Changing a minibinder against an N-acetyltransferase domain-containing protein

Target sequence: MLKDIIIRTFQKEDLEQVLQLFYETVHTVNAKDYNVLQLQAWAPDRLDRERWLESLEKNICYVADYKGVIVGFGDYNDEHYVDRLFTHKGYQGKGIASYILQKLEKEAVKLQHREIYTETSITAKPFFERNGYICLKEQKKQHNGQIFINYVMKKIAFS

Starting binder, 63 residues: VSDDDDDDDMLLHFLYLHDDPDDPAGAAAVRAFYRSLSPRQQRRFRRFRARRRERRRDGHTIV

Modelled complex:
Amino acid sequence: MLKDIIIRTFQKEDLEQVLQLFYETVHTVNAKDYNVLQLQAWAPDRLDRERWLESLEKNICYVADYKGVIVGFGDYNDEHYVDRLFTHKGYQGKGIASYILQKLEKEAVKLQHREIYTETSITAKPFFERNGYICLKEQKKQHNGQIFINYVMKKIAFS
Amino acid sequence: VSDDDDDDDMLLHFLYLHDDPDDPAGAAAVRAFYRSLSPRQQRRFRRFRARRRERRRDGHTIV
Repeated sequence: MLKDIIIRTFQKEDLEQVLQLFYETVHTVNAKDYNVLQLQAWAPDRLDRERWLESLEKNICYVADYKGVIVGFGDYNDEHYVDRLFTHKGYQGKGIASYILQKLEKEAVKLQHREIYTETSITAKPFFERNGYICLKEQKKQHNGQIFINYVMKKIAFS
Repeated sequence: VSDDDDDDDMLLHFLYLHDDPDDPAGAAAVRAFYRSLSPRQQRRFRRFRARRRERRRDGHTIV
């Protein structure tokens, strides 16, 4: 992970950078695995800012802050679920997502959540496998008029 | 503390594997599982299920 990256709790002032990071990462990084109609359905030009803020504040949410630029974020909820995990398109392959995921998993252990779940994109599946997640099911998810193949994955956080 | 945690593991495991609004083939299995639960477990299952379906409508997907 780059020197000077700080992992910290999400603040509401981070929202615009988080939304832009999500939009740009989906439309660039995920473009290798999804067609343009799927990308537009997943990350439309206008995201619901109020819904995003509500969930990011409710969930355990970390951001990766590099000199004032948000270069990653991820969150975890009380349904034992890693809900989002994204790295800035310009900062891929630098260990940022792994570090955020490890912090989220430590919080899950503190909450006594033995099993952690997520539903991953085709793009993210290998990353979660390298982080000790096992694929339980391939599924078809319908969203905004498009069908996505994604994967239900699980990690045993402690036993 | 521990009773709710044990229930949550069981309920969430079933939910994430078998409750798929985009695949109705499992509907009978979901009904049978639900009927096997205590009233307290049924309330927790309904809460988890509602929250999961709200997340799907919001388009929360892992990259």

The binder's first helix lay against target E79, H80, Y81, R114 and Y117. Its arginine-rich third helix faced target D78, E79 and E119, and its C-terminal tail reached in among target W42, D83, R84, S121 and F128. All structures and outcomes here were computed, with a prediction and not an assay deciding each call. Every change below was to the binder.

1. The predicted binding call for D8->E was no change. In the first helix, D8 had only grazed target H80, while the longer glutamate packed against it and made a hydrogen bond. That contact apparently added little, and the starting design remained the current lead.

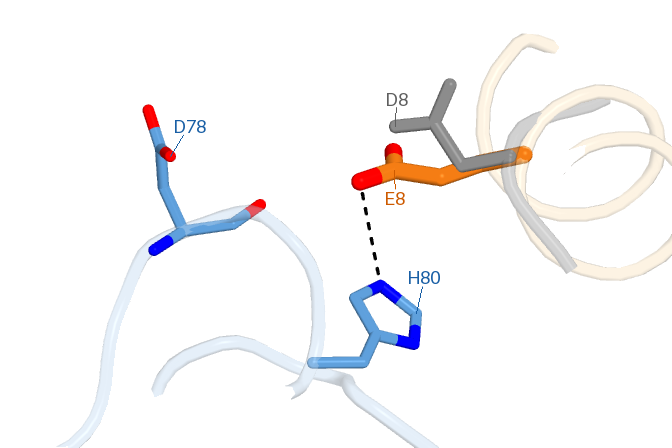
D8->E with target D78 and H80, showing the old side chain in gray, the new one in orange and target residues in blue. The close-ups each come from a single predicted structure, whose polar contacts are dashed; a bond that most other predictions lack is treated as absent in the text.

2. With D9->E, predicted engagement with the target intensified. This first-helix position kept its salt bridge to target R114 and stayed near the like-charged target E115, but now also packed against E115. Far away, the backbone of binder R56 gained a hydrogen bond to target H143. The extra methylene may have let the acid reach R114 more comfortably. This variant became the current lead.

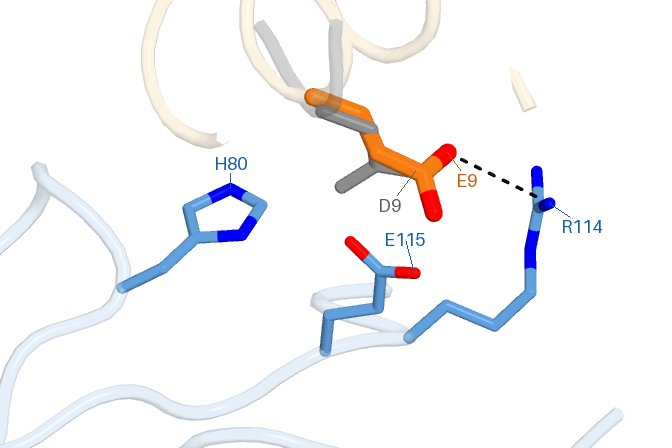
D9->E with target H80, R114 and E115.

3. E9->P/R55->Q/I62->V seemed to hurt a great deal, and no reliable complex was predicted. Binder E9 and R55 had formed salt bridges with target R114 and E79, while I62 in the tail had nestled against target V82 through L85 and F128. The changes removed two charges, shrank a hydrophobic side chain and put proline in a helix, so any of them could have been responsible.

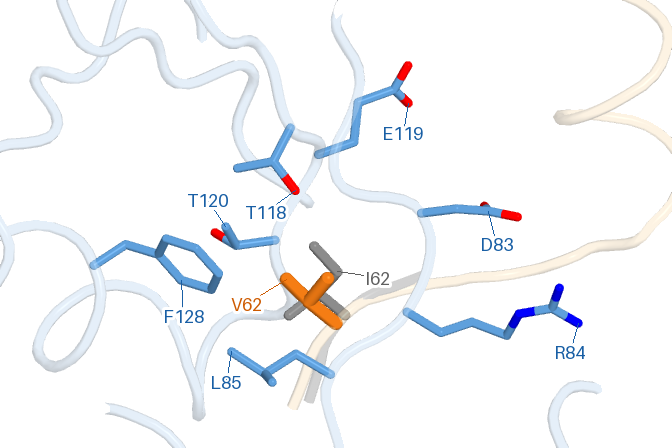
I62->V with target D83, R84, L85, T118, E119, T120 and F128.

4. For D20->N, the computed call was far worse. D20, in the loop after the first helix, had formed a salt bridge with target K137. Asparagine is nearly the same size but neutral, and with it the binder had no dependable placement. The short, charged aspartate may have mattered for that pairing, for the loop's shape, or both.

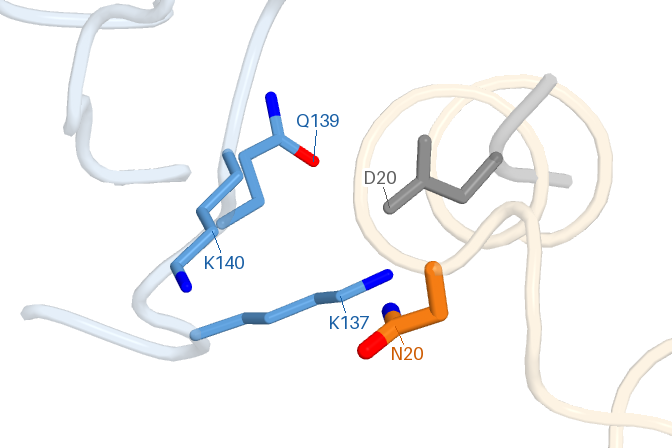
D20->N laid onto the earlier design's pose, with target K137, Q139 and K140.

5. The T61->D variant's modelled grip was no tighter or looser than before. In the tail, T61 had rested against target W42. Aspartate instead packed on target K141 and formed a salt bridge with it, but also sat near the acidic target E119. Gains and costs may have cancelled, and the current lead stayed.

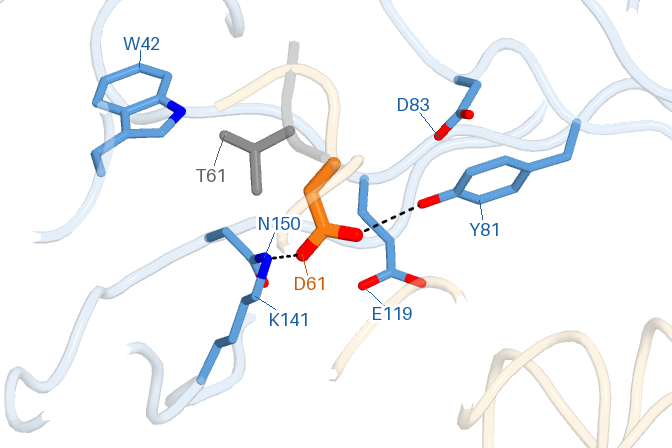
T61->D with target W42, Y81, D83, E119, K141 and N150.

6. The binder bearing E9->F/L12->Y/E54->N was predicted to stick far worse than the current lead. E9 had paired with target R114, L12 had packed on target E79 and H80, and E54 in the third helix had paired with target R51. No trustworthy pose emerged. Losing two acids or crowding the first helix with aromatic rings could each explain it.

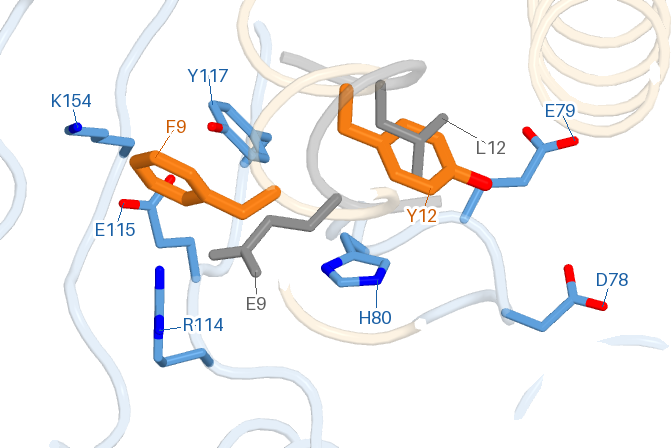
L12->Y and E9->F with target D78, E79, H80, R114, E115, Y117 and K154.

7. The predicted call for H60->R/T61->D/I62->L was a large gain. H60 had hydrogen-bonded to target D83 and R84. Arginine made a salt bridge with D83 and a backbone hydrogen bond to target Y81, despite lying near the positive R84. D61 paired with target K141 and made a backbone hydrogen bond to target N150. L62 packed on target W42, S121 and F148, while binder V63 took over much of I62's old place against target R84, L85 and F128, bonding backbone to backbone with target E119 and S121.

The tail seemed to have shifted by a residue, seating both terminal hydrophobic side chains well, though binder D22 and R56 lost contacts. T61->D alone had been neutral, so the gain presumably needed at least one of the other changes. All three were carried into the new current lead.

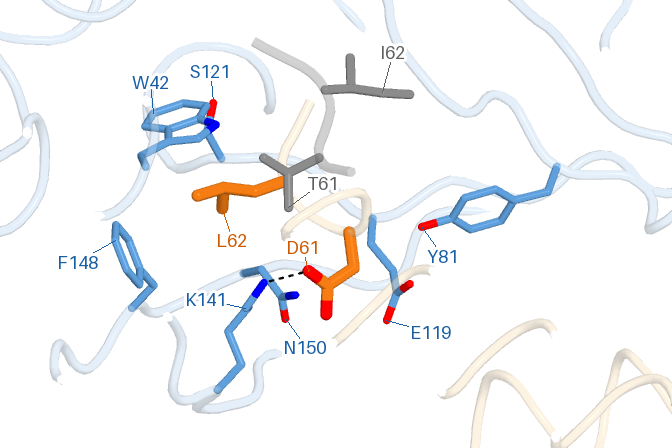
I62->L and T61->D, the old binder laid onto the new pose, with target W42, Y81, E119, S121, K141, F148 and N150.

8. With R55->Y, modelled engagement faded. In the third helix, R55 had formed a salt bridge with target E79 and packed on target Y81. Tyrosine kept that packing and hydrogen-bonded to target N77 and D83, but the salt bridge went, as did binder V63's packing on target R84. This acidic patch apparently preferred a positive charge to neutral hydrogen bonds, and R55 stayed.

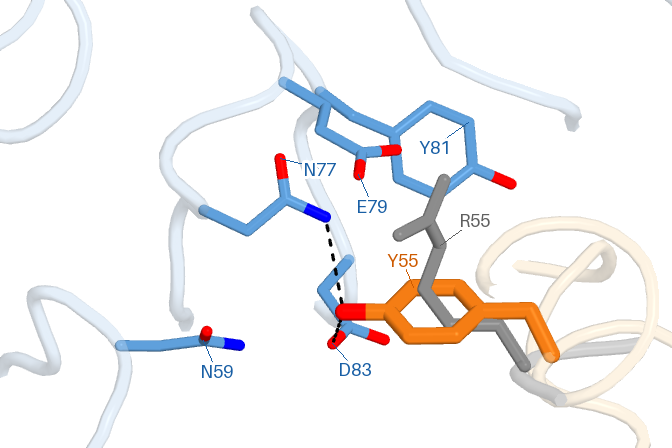
R55->Y with target N59, N77, E79, Y81 and D83.

9. E54->R seemed to do nothing to predicted binding. Binder E54 had paired with target R51. Arginine sat near that like charge but found a new partner in the target's own E54. With both charges on offer, one salt bridge may simply have replaced another. The change was not kept.

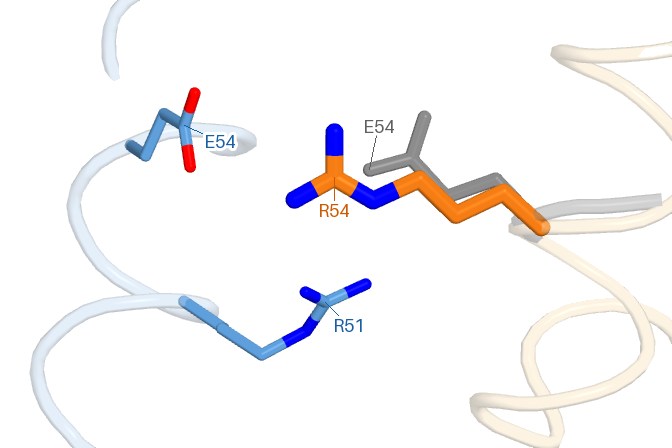
Binder E54->R with target R51 and E54.

10. D20->N/R51->A/R57->A drew a far worse computed call, with no settled pose. In the third helix, binder R51 had formed salt bridges with target D78 and E79, which alanine cannot do, while R57 had only brushed target H143. D20 now scarcely reached target K137, but D20->N had already been damaging alone, so the alanines could not be judged separately.

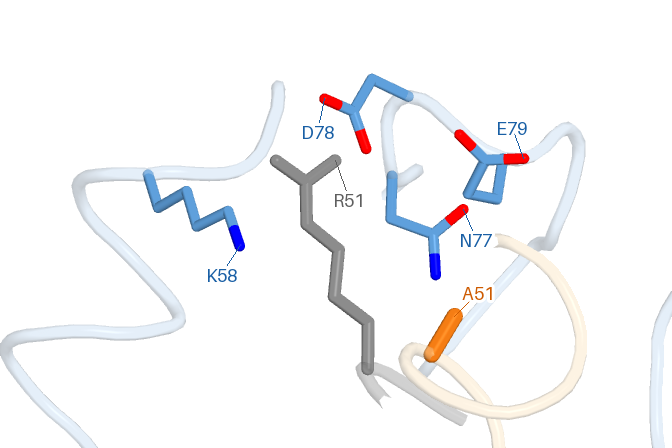
Binder R51->A with target K58, N77, D78 and E79.

11. The D20->N/R51->A/R56->H variant's predicted grip was much looser than the current lead's. Binder R56 had made only glancing contact with target K141 and H143. Again no credible complex formed, which pointed toward the two changes shared with trial 10 without separating them.

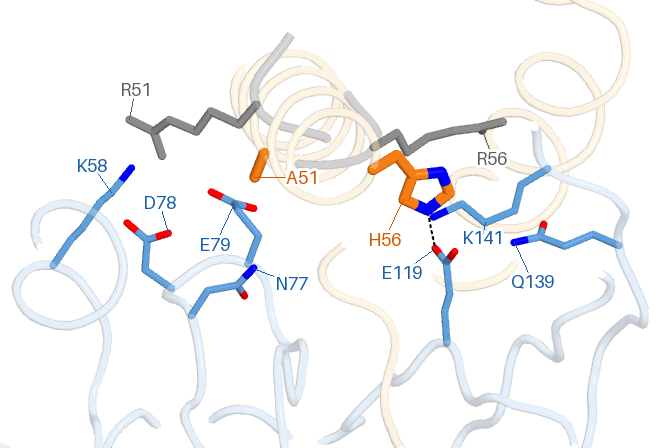
Binder R51->A and R56->H with target K58, N77, D78, E79, E119, Q139 and K141.

12. The binder bearing R52->L/D61->E/L62->I was expected to stick far worse than the current lead. Leucine at 52, in the third helix, gave up a salt bridge to target E119 and packed on target E79. E61 lost the salt bridge to target K141 yet stayed near E119, whereas I62 kept leucine's packing partners. Binder R51 also lost its pairing with target D78, and binder R60 its backbone bond to target Y81. The lost charge pairs seemed the likeliest cause, though no change was isolated.

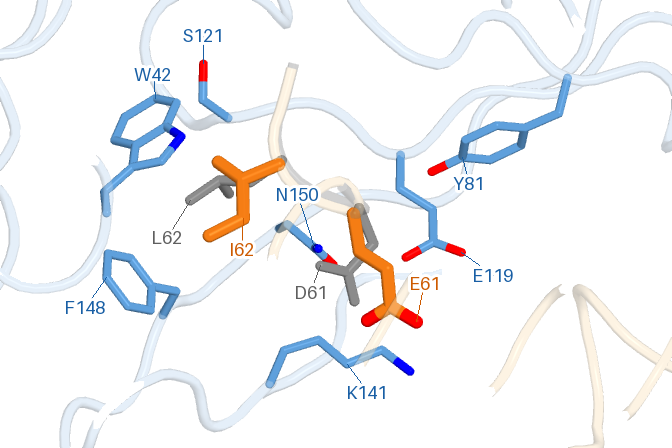
L62->I and D61->E with target W42, Y81, E119, S121, K141, F148 and N150.

13. The predicted call for A28->P/R56->H/R57->A was no change. Position 28, in the second helix, had no lasting target contact either way, and A57 brushed target H143 as arginine had. H56 packed on target K141 and hydrogen-bonded to the backbone of target Q142. Binder P21 and D22 gained packing there, while binder D61 lost its packing on K141. The current lead stayed, and R56->H and R57->A looked unlikely to have caused the losses in trials 10 and 11.

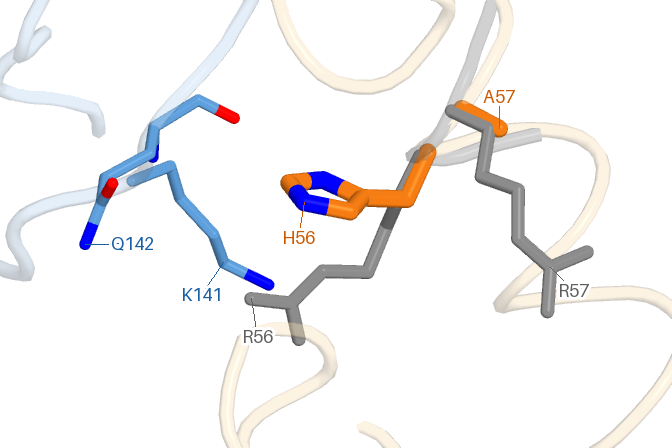
R56->H and R57->A with target K141 and Q142.

14. With H13->L/R51->Y/R57->P, predicted engagement faded sharply, leaving no reliable pose. H13 in the first helix had hydrogen-bonded to target Y117, and binder R51 had paired with target D78 and E79. Leucine cannot make that hydrogen bond, tyrosine lacks the charge, and proline may have disturbed the end of the third helix. Their shares of the loss were unclear.

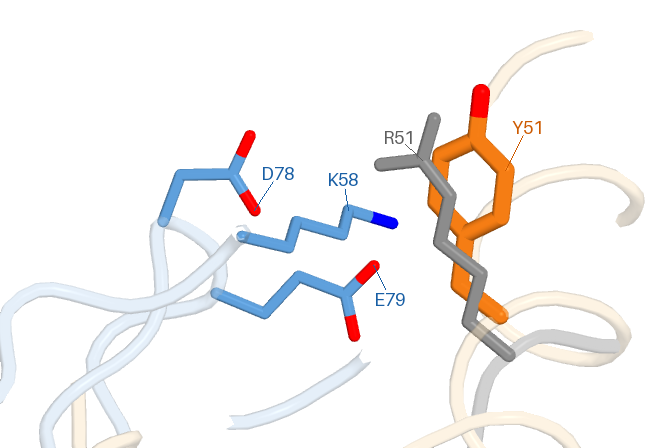
Binder R51->Y laid onto the earlier design's pose, with target K58, D78 and E79.

15. R31->A seemed to leave modelled binding where it was. Neither side chain at this second-helix position stayed in touch with the target, which probably explained the indifference. The current lead was unchanged.

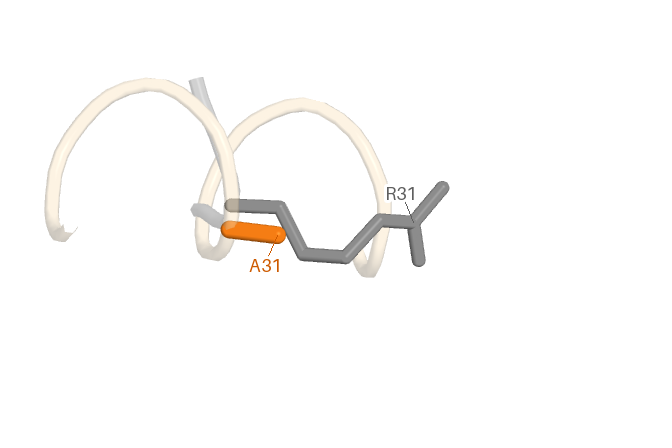
R31->A, with no target residue near enough to draw.

16. For D20->Y/R57->L/L62->M, the computed call was far worse, and the binder could not be placed with confidence. D20 and R57 had touched the target only lightly, while L62 had packed on target W42, S121 and F148. Flexible methionine may have fitted there less well, but the earlier sensitivity of position 20 made tyrosine a suspect too.

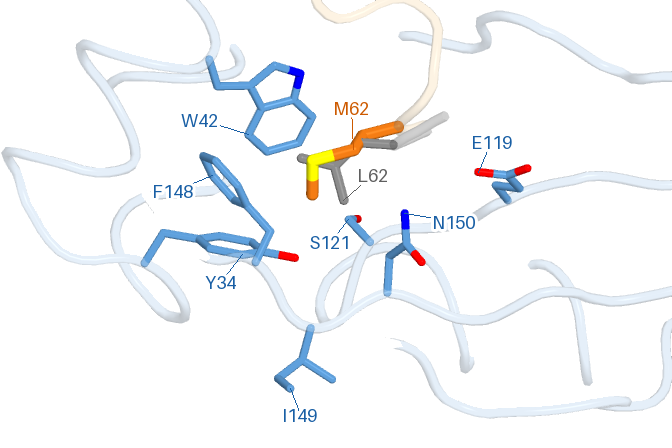
L62->M with target Y34, W42, E119, S121, F148, I149 and N150.

17. The E9->V/A28->P/R60->H variant's predicted grip was much looser than before. V9 still packed on target E115 but lost the salt bridge to target R114, which binder D5 and D6 took up. Binder L12, H13 and Y16 lost contacts with target E79 and Y117, suggesting that the first helix had shifted. H60 made a hydrogen bond to target D83 in place of a salt bridge. P28 stayed clear of the target and had been tolerated in trial 13, so the other two changes were likelier causes.

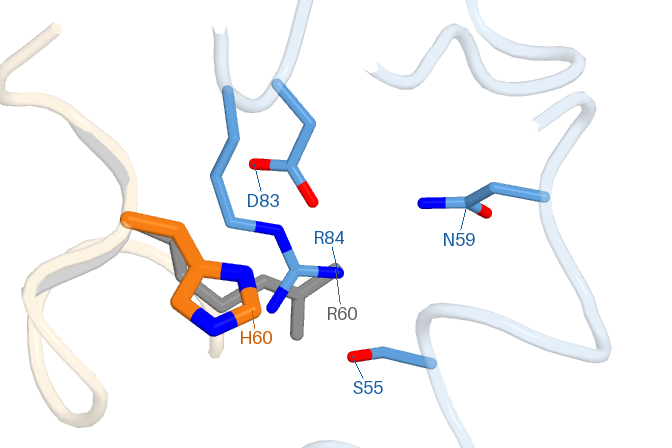
R60->H with target S55, N59, D83 and R84.

18. The binder bearing D20->E/R52->Y/E54->W was predicted to stick far worse than the current lead, with no convincing pose. Aromatic rings replaced the binder's salt-bridge partners for target E119 and R51. Glutamate kept the charge at 20, but with those changes alongside, whether it could stand in for aspartate remained open.

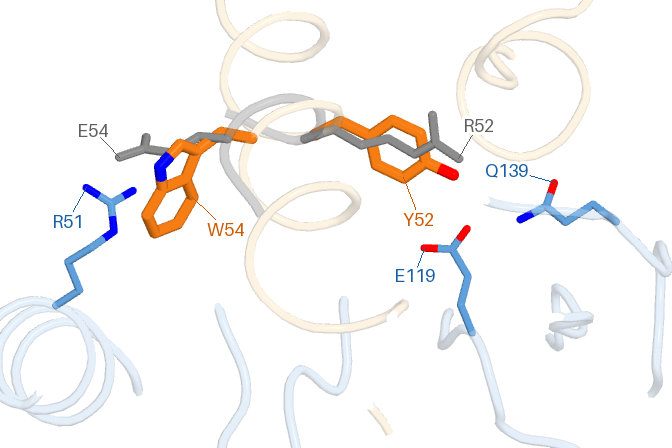
R52->Y and E54->W laid onto the earlier design's pose, with target R51, E119 and Q139.

19. The predicted call for S36->T was no change. This second-helix position made no persistent target contact before or after, so the added methyl group probably had little to act on. It was not kept.

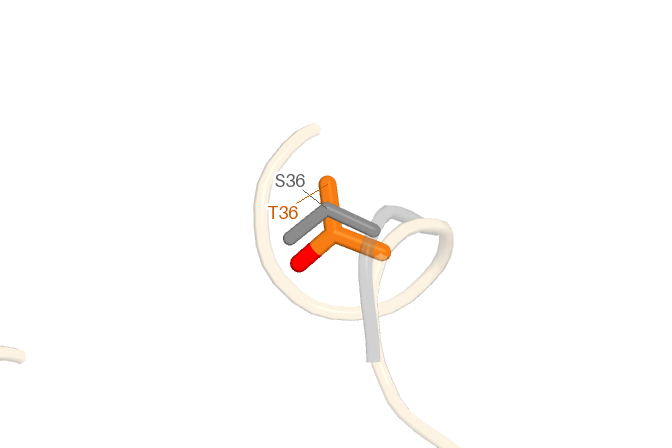
S36->T, with no target residue near enough to draw.

The best design overall came from trial 7. It carried D9->E/H60->R/T61->D/I62->L and was predicted to bind far better than the start, with a confidently modelled interface.

Final sequence: VSDDDDDDEMLLHFLYLHDDPDDPAGAAAVRAFYRSLSPRQQRRFRRFRARRRERRRDGRDLV

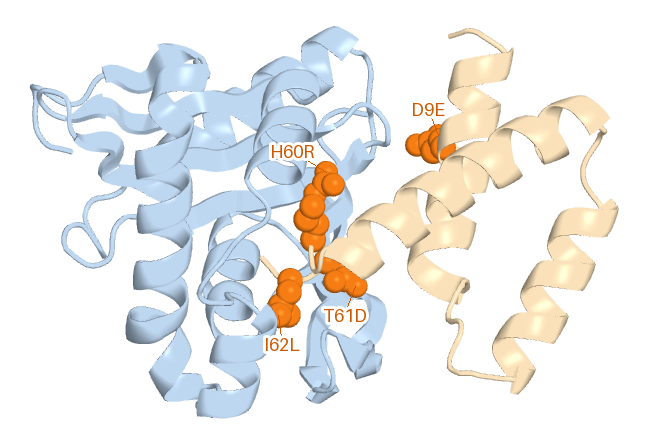
The whole final complex, with the target pale blue, the binder pale orange and side chains that differ from the start as orange spheres.

The predictions favored a binder that matched this target's charges and filled its hydrophobic spots with the tail. That meant arginine at 60 for target D83, aspartate at 61 for target K141, leucine at 62 against target W42 and F148, and valine at 63 against target L85 and F128, a combination supported as a set. In the first helix, they favored glutamate at 9 for target R114, with L12, H13, Y16 and L17 lining the contact. In the third, they favored arginines at 51, 52 and 55 facing target D78, E79 and E119, although only 55 was tested alone.

The predictions argued against neutralizing those charge pairs or replacing binder D20, whose importance exceeded what its faint final contact could explain. Binder positions 8, 28, 31, 36, 54, 56 and 57 each tolerated at least one substitution, with no predicted gain.